The target was a nucleotidyltransferase domain-containing protein from Bacillota.

Target sequence: MVRSFAEAAAVIRTTVMDKYPQVSRAFIFGSFADGVQTADSDLDVLIETRVAMGLSFLSLIQDIERAAGLVVDVITTRQALELESKFGYEITKKARIVYERAED

Starting nanobody, numbered sequentially along the chain: QVQLVESGGGLVQAGGSLRLSCAASGSDLNFTHMGWYRQAPGKQRELVATIPLGFNIYYADSVKGRFTISRDNAKNTVYLQMNSLKPEDTAVYYCRHSTFKGGGLESYWGQGTQVTVSS

Here is the predicted structure of the unmutated complex.
Amino acid sequence: MVRSFAEAAAVIRTTVMDKYPQVSRAFIFGSFADGVQTADSDLDVLIETRVAMGLSFLSLIQDIERAAGLVVDVITTRQALELESKFGYEITKKARIVYERAED
Amino acid sequence: QVQLVESGGGLVQAGGSLRLSCAASGSDLNFTHMGWYRQAPGKQRELVATIPLGFNIYYADSVKGRFTISRDNAKNTVYLQMNSLKPEDTAVYYCRHSTFKGGGLESYWGQGTQVTVSS
Repeated sequence: MVRSFAEAAAVIRTTVMDKYPQVSRAFIFGSFADGVQTADSDLDVLIETRVAMGLSFLSLIQDIERAAGLVVDVITTRQALELESKFGYEITKKARIVYERAED
Repeated sequence: QVQLVESGGGLVQAGGSLRLSCAASGSDLNFTHMGWYRQAPGKQRELVATIPLGFNIYYADSVKGRFTISRDNAKNTVYLQMNSLKPEDTAVYYCRHSTFKGGGLESYWGQGTQVTVSS
């Protein structure tokens, strides 16, 4: 079970690198990004996509949950902007990058 | 202070249908993710269906075409219509919703409702 930012970052990088080419960048937000996570914390993941995830979105969540051993919430940058607009939350500003896909 | 209560489970013959409900109560019911998980005996809990932000509904491959997730925001209720049920669908079904709390997403879970599909 993942317990630290570094462990969470490694799981996310491994999961997205070769399986999810739709993902251009990945970030952690919430308690893991703030260093205040507990044993009961979810892992909050923000992804930027170059194309729509389509059917791969659920499989991405499942893959990260299996590897991390805890509940994972994944949202896209577009979804995060909508949440910020509707509810005034600060997601994108506080998110910490953990993966950026290299250009080919 | 969020409470989720599932209902609608039970015993049904293969090929039958059930409709599960998840009623949310409490303060601050601004959910960003709403959905259903299930856990069969001796198996890992699996995500069945989810409504992130209400536009991108996703289903596990094992239930696609047979299950339909929907929501009624006025009632703070999420439904799972389960058709063409198979013995493999036998599990405890949990609703799970998440909302923002403390700068991140926090999960709320119901206690579960048993679905048993007999042959």

All structures and binding effects described here were inferred by computation, not observed in experiments.

The first round made the edit S107->I in the nanobody's CDR3, where serine hydrogen-bonded to the target's D42. The result was a large predicted loss against the starting design, which remained the incumbent. The model could not place the variant on the target with confidence. A branched, nonpolar side chain may have been too bulky beside the aspartate, and it could not replace the hydrogen bond.

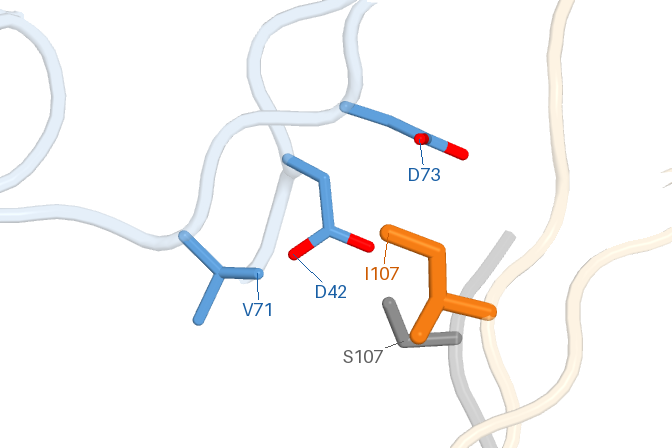
S107->I is shown near the target's D42, V71 and D73, with the old side chain gray, the new one orange and target residues blue. In every panel, a dashed line is a polar contact in that particular model; the discussion ignores those that don't recur across predictions.

Round 2 tried F55->W in CDR2, at a phenylalanine that only grazed the target's E82. Predicted binding was essentially unchanged, and the edit was not kept. Tryptophan found no lasting contact, which suggested that a larger ring had little to grip here.

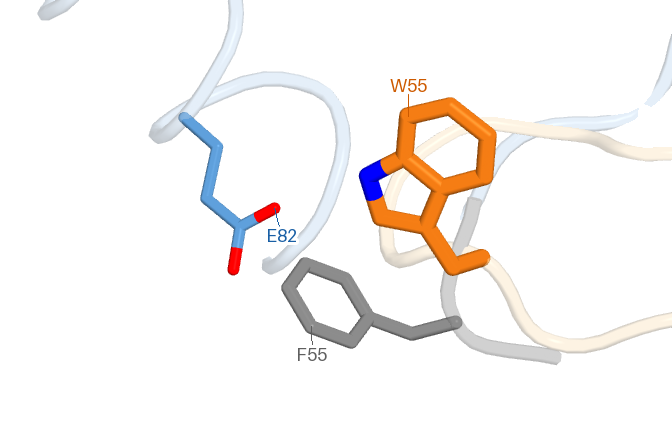
F55->W is shown beside the target's E82.

In round 3, S107->G removed the hydroxyl that bonded to the target's D42. The variant was predicted to bind better and became the incumbent. Glycine hardly reached D42, but the nanobody's S98 gained a hydrogen bond to the target's D73. Together with round 1, this suggested that room or backbone freedom at 107 mattered more than the serine's bond.

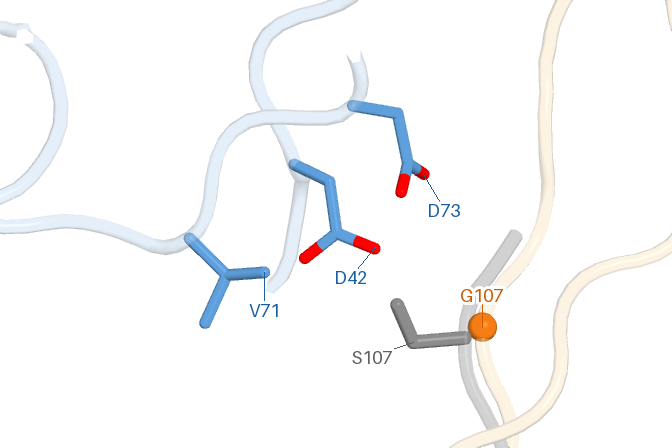
S107->G is shown with the target's D42, V71 and D73.

Round 4 tested L105->I in CDR3. The leucine rested against the target's F29, D44 and D73, and its backbone hydrogen-bonded to D44. Predicted affinity fell, so leucine stayed. Isoleucine kept those contacts, but the nanobody's H33 and S98 lost their hydrogen bonds to the target's V74 backbone and D73, and its L53 moved from target L83 to F87. Branching closer to the backbone may have shifted how the loops sat.

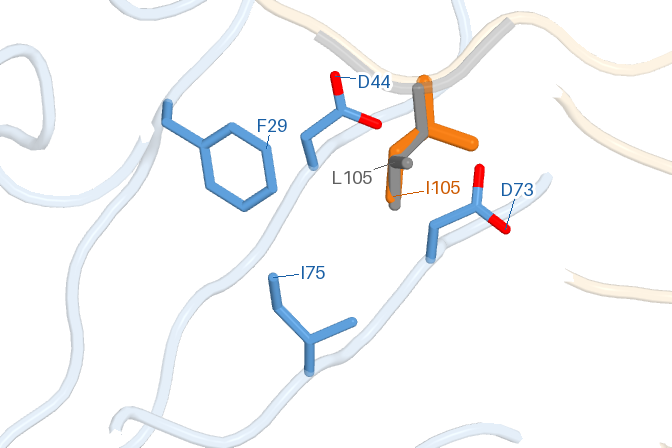
L105->I is shown among the target's F29, D44, D73 and I75.

Round 5 brought Y58->H to CDR2, where tyrosine lay against F57 and L58 on a target helix. Predicted binding was weaker, and the edit was dropped. Histidine reached the same residues, while the nanobody's L53 lost touch with target L83. The smaller, more polar ring probably covered this hydrophobic patch less well.

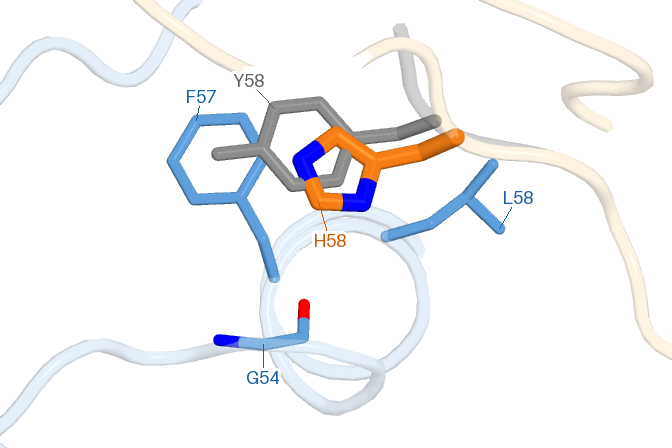
Y58->H is shown with the target's G54, F57 and L58.

Round 6 made the edit F55->Y, at a ring that in the current incumbent leaned on the target's Q79. The model saw no real difference in binding, and the incumbent stood. Tyrosine held no stable contact, and a backbone hydrogen bond between the nanobody's G103 and the target's G30 disappeared. As with tryptophan, changing the aromatic seemed to offer nothing.

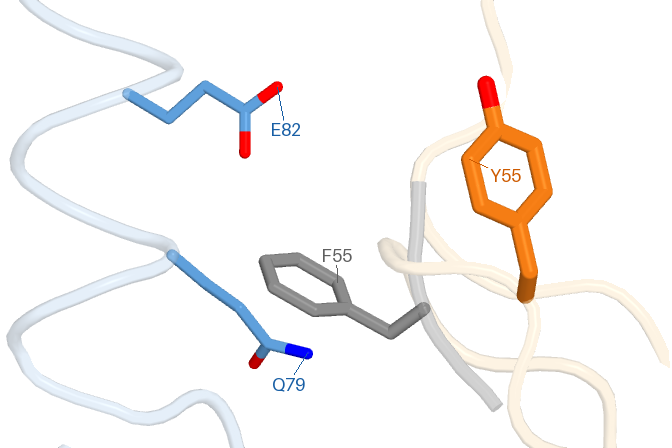
F55->Y is shown near the target's Q79 and E82.

In round 7, P52->I replaced a CDR2 proline that only brushed the target's F57 and Q79. This gave a large predicted gain and a new incumbent. Isoleucine packed against F57. Nearby, the nanobody's L53 settled onto target Q79 and E82, and its N56 hydrogen-bonded to Q79, although the bond from S98 to target D73 was lost. Isoleucine probably filled a hydrophobic gap, and removing proline's backbone constraint may have let the loop fit more closely.

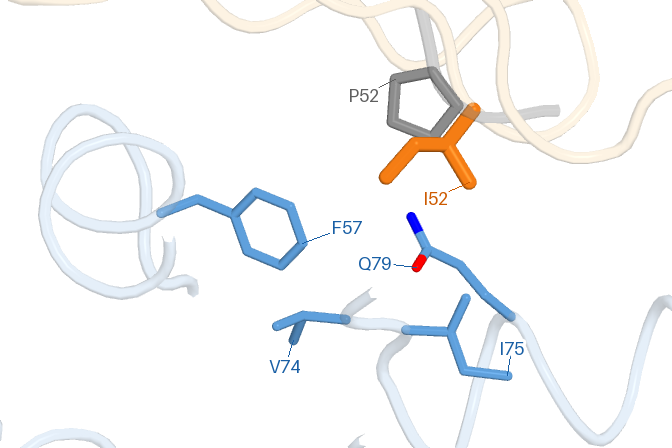
P52->I is shown among the target's F57, V74, I75 and Q79.

Round 8 combined Y58->H/Y59->D/F100->T/L105->I. Y58 lay on the target's F57 and L58 and now bonded to Q79, while Y59 skimmed target L58. In CDR3, F100 packed against the target's Y89 and I91, and L105 against its F29, D44 and D73. The variant was much less likely to bind, by the model, and was discarded. H58 and D59 made no lasting contacts, and the nanobody's L53 left target Q79, E82 and L83. T100 and I105 retained their partners, with T100 adding a backbone hydrogen bond to Y89. No single edit could be blamed, though those at 58 and 105 had each been unfavorable alone.

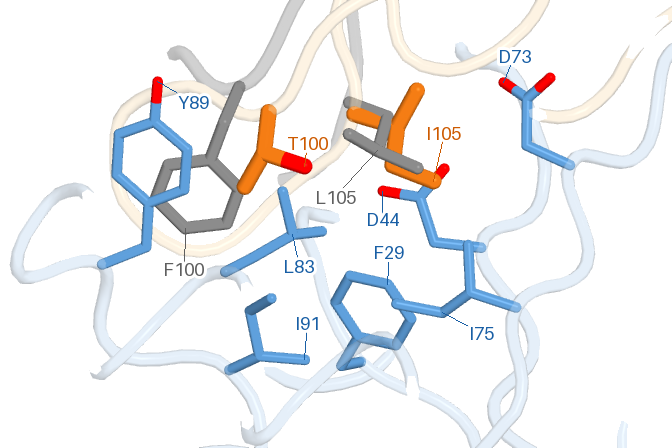
L105->I and F100->T are shown with the target's F29, D44, D73, I75, L83, Y89 and I91.

Round 9 tried L105->F, enlarging the side chain that touched the target's F29, D44 and D73. Predicted affinity stayed about level, and leucine was retained. The ring traded packing on D44 for I75 and kept the backbone bond. Elsewhere, the nanobody's F31 and S98 gained contacts while its T32, H33 and L53 lost some, so the changes may have cancelled out.

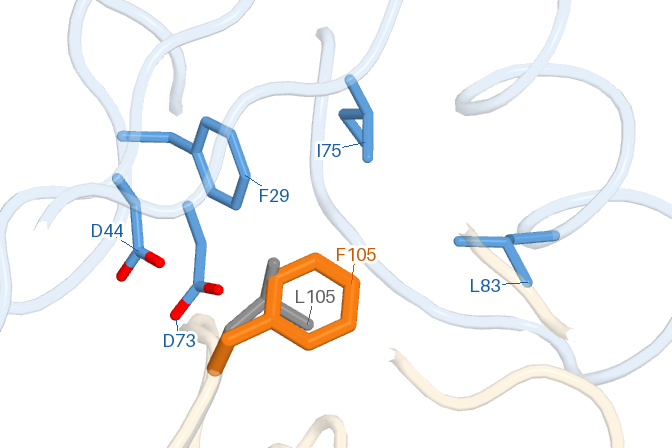
L105->F is shown among the target's F29, D44, D73, I75 and L83.

In round 10, I52->F put an aromatic ring where isoleucine met the target's F57. The variant was predicted to bind worse and was set aside. Phenylalanine lay against target Q79 and L83 instead, and the nanobody's L53 and N56 both lost hold of Q79. The ring apparently did not fit the isoleucine's space and displaced its neighbors.

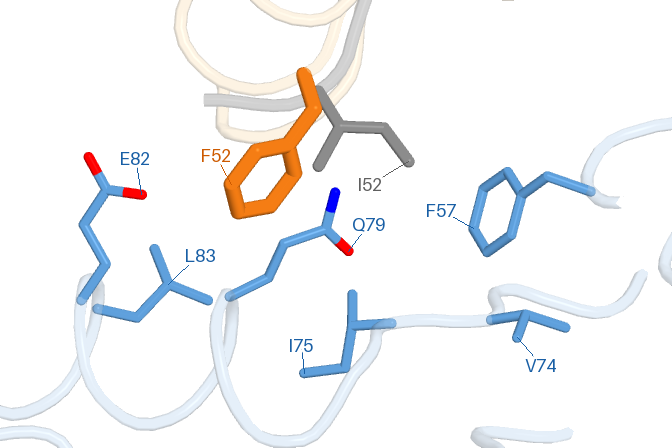
I52->F is shown with the target's F57, V74, I75, Q79, E82 and L83.

Round 11 tested I52->W at the same contact with the target's F57. Predicted affinity fell sharply, leaving the incumbent in place. Tryptophan reached target I75, Q79 and L83 but not F57. The nanobody's L53 and N56 again lost Q79, and its H33 lost the bond to the target's V74 backbone. Greater bulk seemed to deepen the disruption seen with phenylalanine.

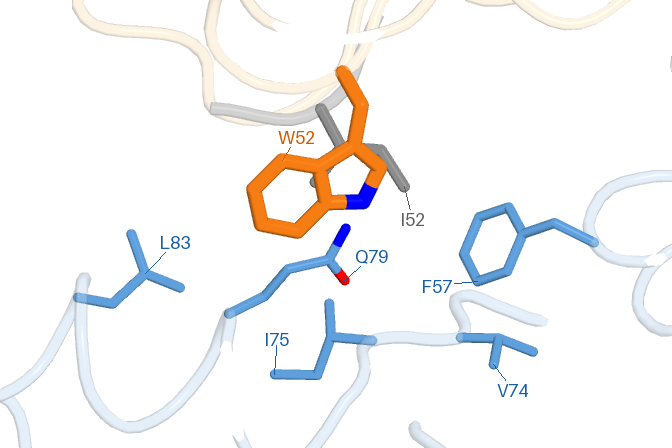
I52->W is shown among the target's F57, V74, I75, Q79 and L83.

Round 12 made the edit T50->I, at a CDR2 threonine in marginal contact with the target's L58. The outcome was a predicted loss, and threonine stayed. Isoleucine came no closer to L58. Contacts elsewhere shifted just as in round 9, when predicted binding had held level, so they did not explain the loss.

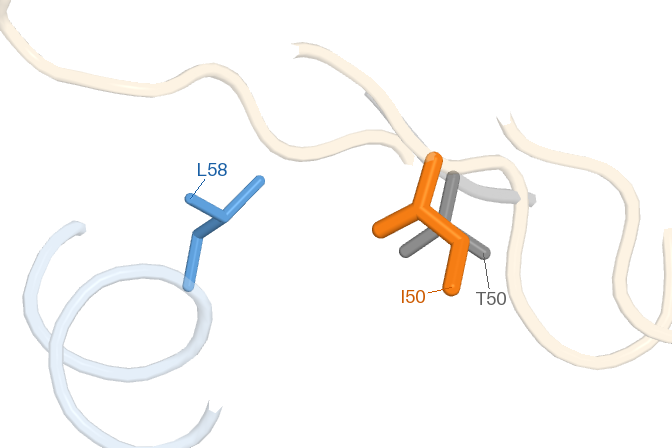
T50->I is shown beside the target's L58.

Round 13 took F100->T on its own, replacing the ring that rested on Y89 and I91 in a target loop. Predicted binding weakened, and the edit was not adopted. Threonine touched and hydrogen-bonded to Y89 but no longer reached I91, while the nanobody's S98 regained its bond to target D73. These polar contacts apparently could not make up for the ring's broad nonpolar surface.

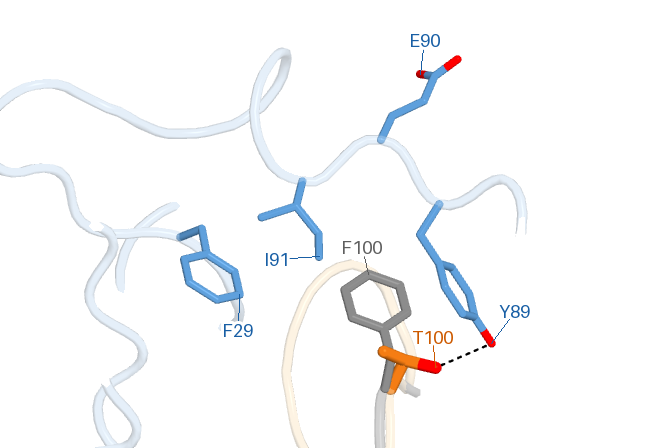
F100->T is shown with the target's F29, Y89, E90 and I91.

Round 14 combined T32->K/R96->K/F100->L/G107->V. In CDR1, T32 touched the target's L83. In CDR3, R96 formed salt bridges with the target's D42 and D73 and lay against its V71, F100 covered target Y89 and I91, and G107 sat just within reach of D42. The variant was predicted to bind far worse and was discarded. It had no reliable pose from which to read contacts. Valine at 107 recalled the isoleucine of round 1, and lysine may have bridged the aspartates less well than arginine's broad charged group, but neither edit was isolated.

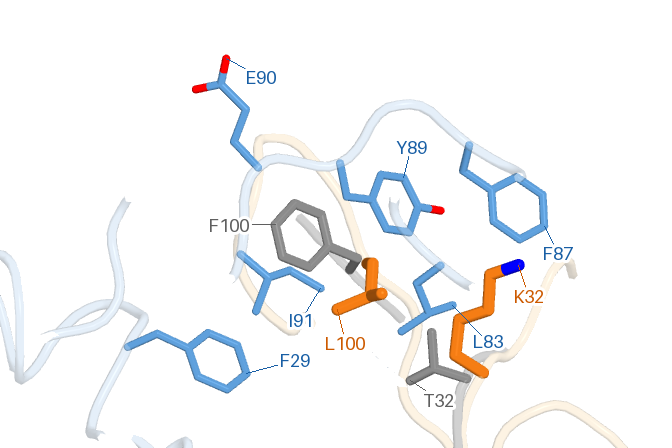
F100->L and T32->K are overlaid on the earlier design's pose, with the target's F29, L83, F87, Y89, E90 and I91.

In round 15, I52->T swapped the side chain packed against the target's F57 for a smaller, polar one. By the model, the variant was less likely to bind, so isoleucine remained. Threonine gave up F57 and hydrogen-bonded to target Q79, while the nanobody's Y58 lost its own bond to Q79. Branching alone did not seem to suffice without isoleucine's nonpolar reach.

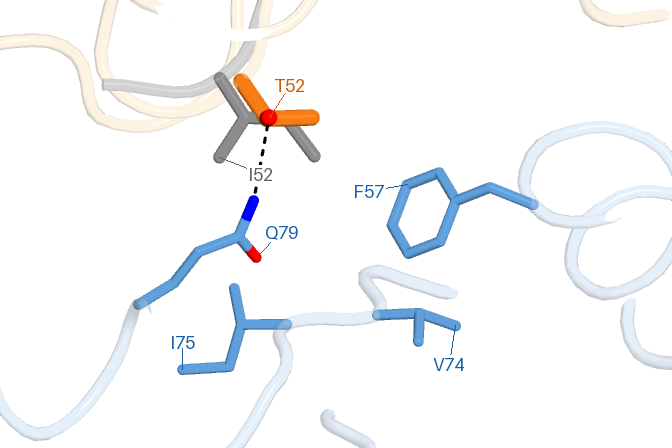
I52->T is shown among the target's F57, V74, I75 and Q79.

Round 16 combined D28->I/H33->N/F55->R/N56->D. In CDR1, D28 had no stable partner and H33 bonded to the target's V74 backbone. In CDR2, F55 grazed the target's E82 and N56 bonded to its Q79. Predicted affinity rose, and all four edits passed into the new incumbent. N33 hydrogen-bonded to target D73, R55 formed a salt bridge with E82, D56 kept the bond to Q79, and I28 remained without a steady contact. The nanobody's I52 also gained packing on Q79, while its L105 lost packing on target D44. Better pairing with the target's acidic residues was a plausible reason, though no edit could be credited individually.

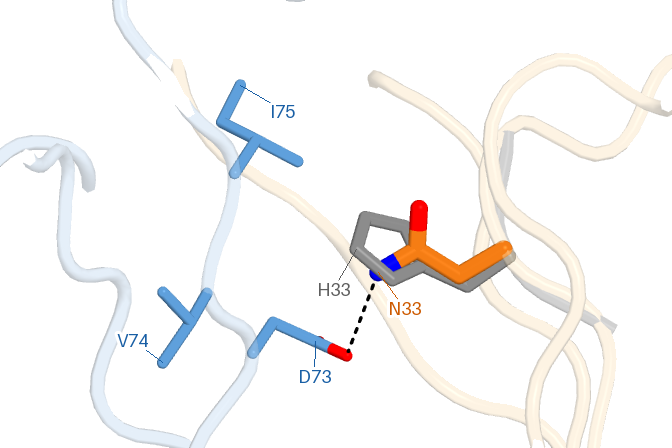
H33->N is shown with the target's D73, V74 and I75.

Round 17 tested T32->L/I52->L/Y58->E/R96->S. T32 touched the target's L83, I52 its F57 and Q79, and Y58 its F57, L58 and Q79, while R96 bridged target D42 and D73 and lay on V71. A large predicted loss followed, and the incumbent was kept. The model found no dependable binding arrangement. Losing the arginine's salt bridges and placing a charge against a hydrophobic patch were both likely costs, but the effects could not be separated.

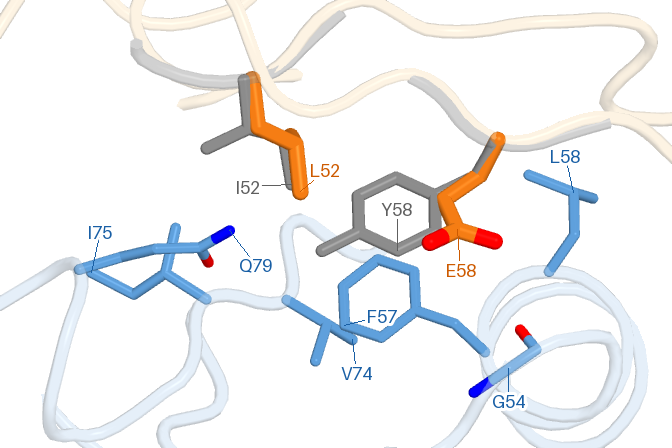
Y58->E and I52->L are overlaid on the earlier design's pose, with the target's G54, F57, L58, V74, I75 and Q79.

The best design came from round 16 and carried D28->I/H33->N/P52->I/F55->R/N56->D/S107->G. It was predicted to bind far better than the starting nanobody, with a confidently modelled interface.

Final sequence: QVQLVESGGGLVQAGGSLRLSCAASGSILNFTNMGWYRQAPGKQRELVATIILGRDIYYADSVKGRFTISRDNAKNTVYLQMNSLKPEDTAVYYCRHSTFKGGGLEGYWGQGTQVTVSS

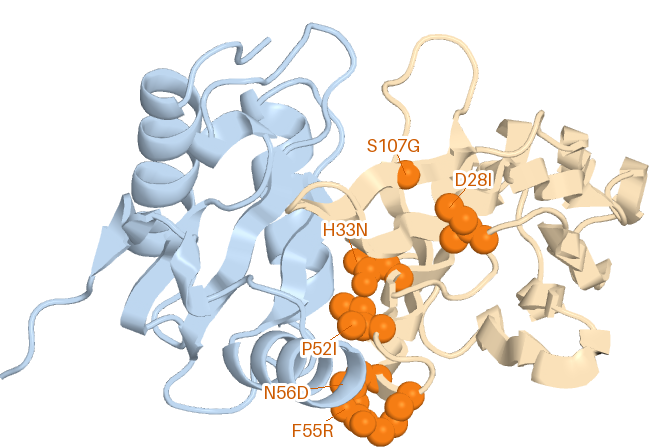
The final complex is shown with the target pale blue, the nanobody pale orange and the side chains that differ from the start as orange spheres.

Against this target, the predictions favored well-fitted hydrophobic side chains alongside polar partners for its acidic residues. The target's F57 and L58 were best served by isoleucine at nanobody position 52 and tyrosine at 58, and its Y89 and I91 by phenylalanine at 100. Leucine or phenylalanine suited 105, against target F29 and D73, and glycine did best at 107.

In the best model, the nanobody's R96 paired with the target's D42 and D73, N33 with D73, R55 with E82 and D56 with Q79, although these residues' separate contributions were untested. The nanobody's L53 lay along the target helix bearing Q79, E82 and L83, and the unedited framework residues Y37, L47 and W109 met the target's E65, L58 and V71, respectively.

The predictions disfavored large rings or a small polar residue at 52, smaller polar replacements for the rings at 58 and 100, and isoleucine at 50, 105 or 107. Exchanging aromatics at 55 brought no predicted benefit, and an added hydrogen bond did not compensate where hydrophobic packing was lost.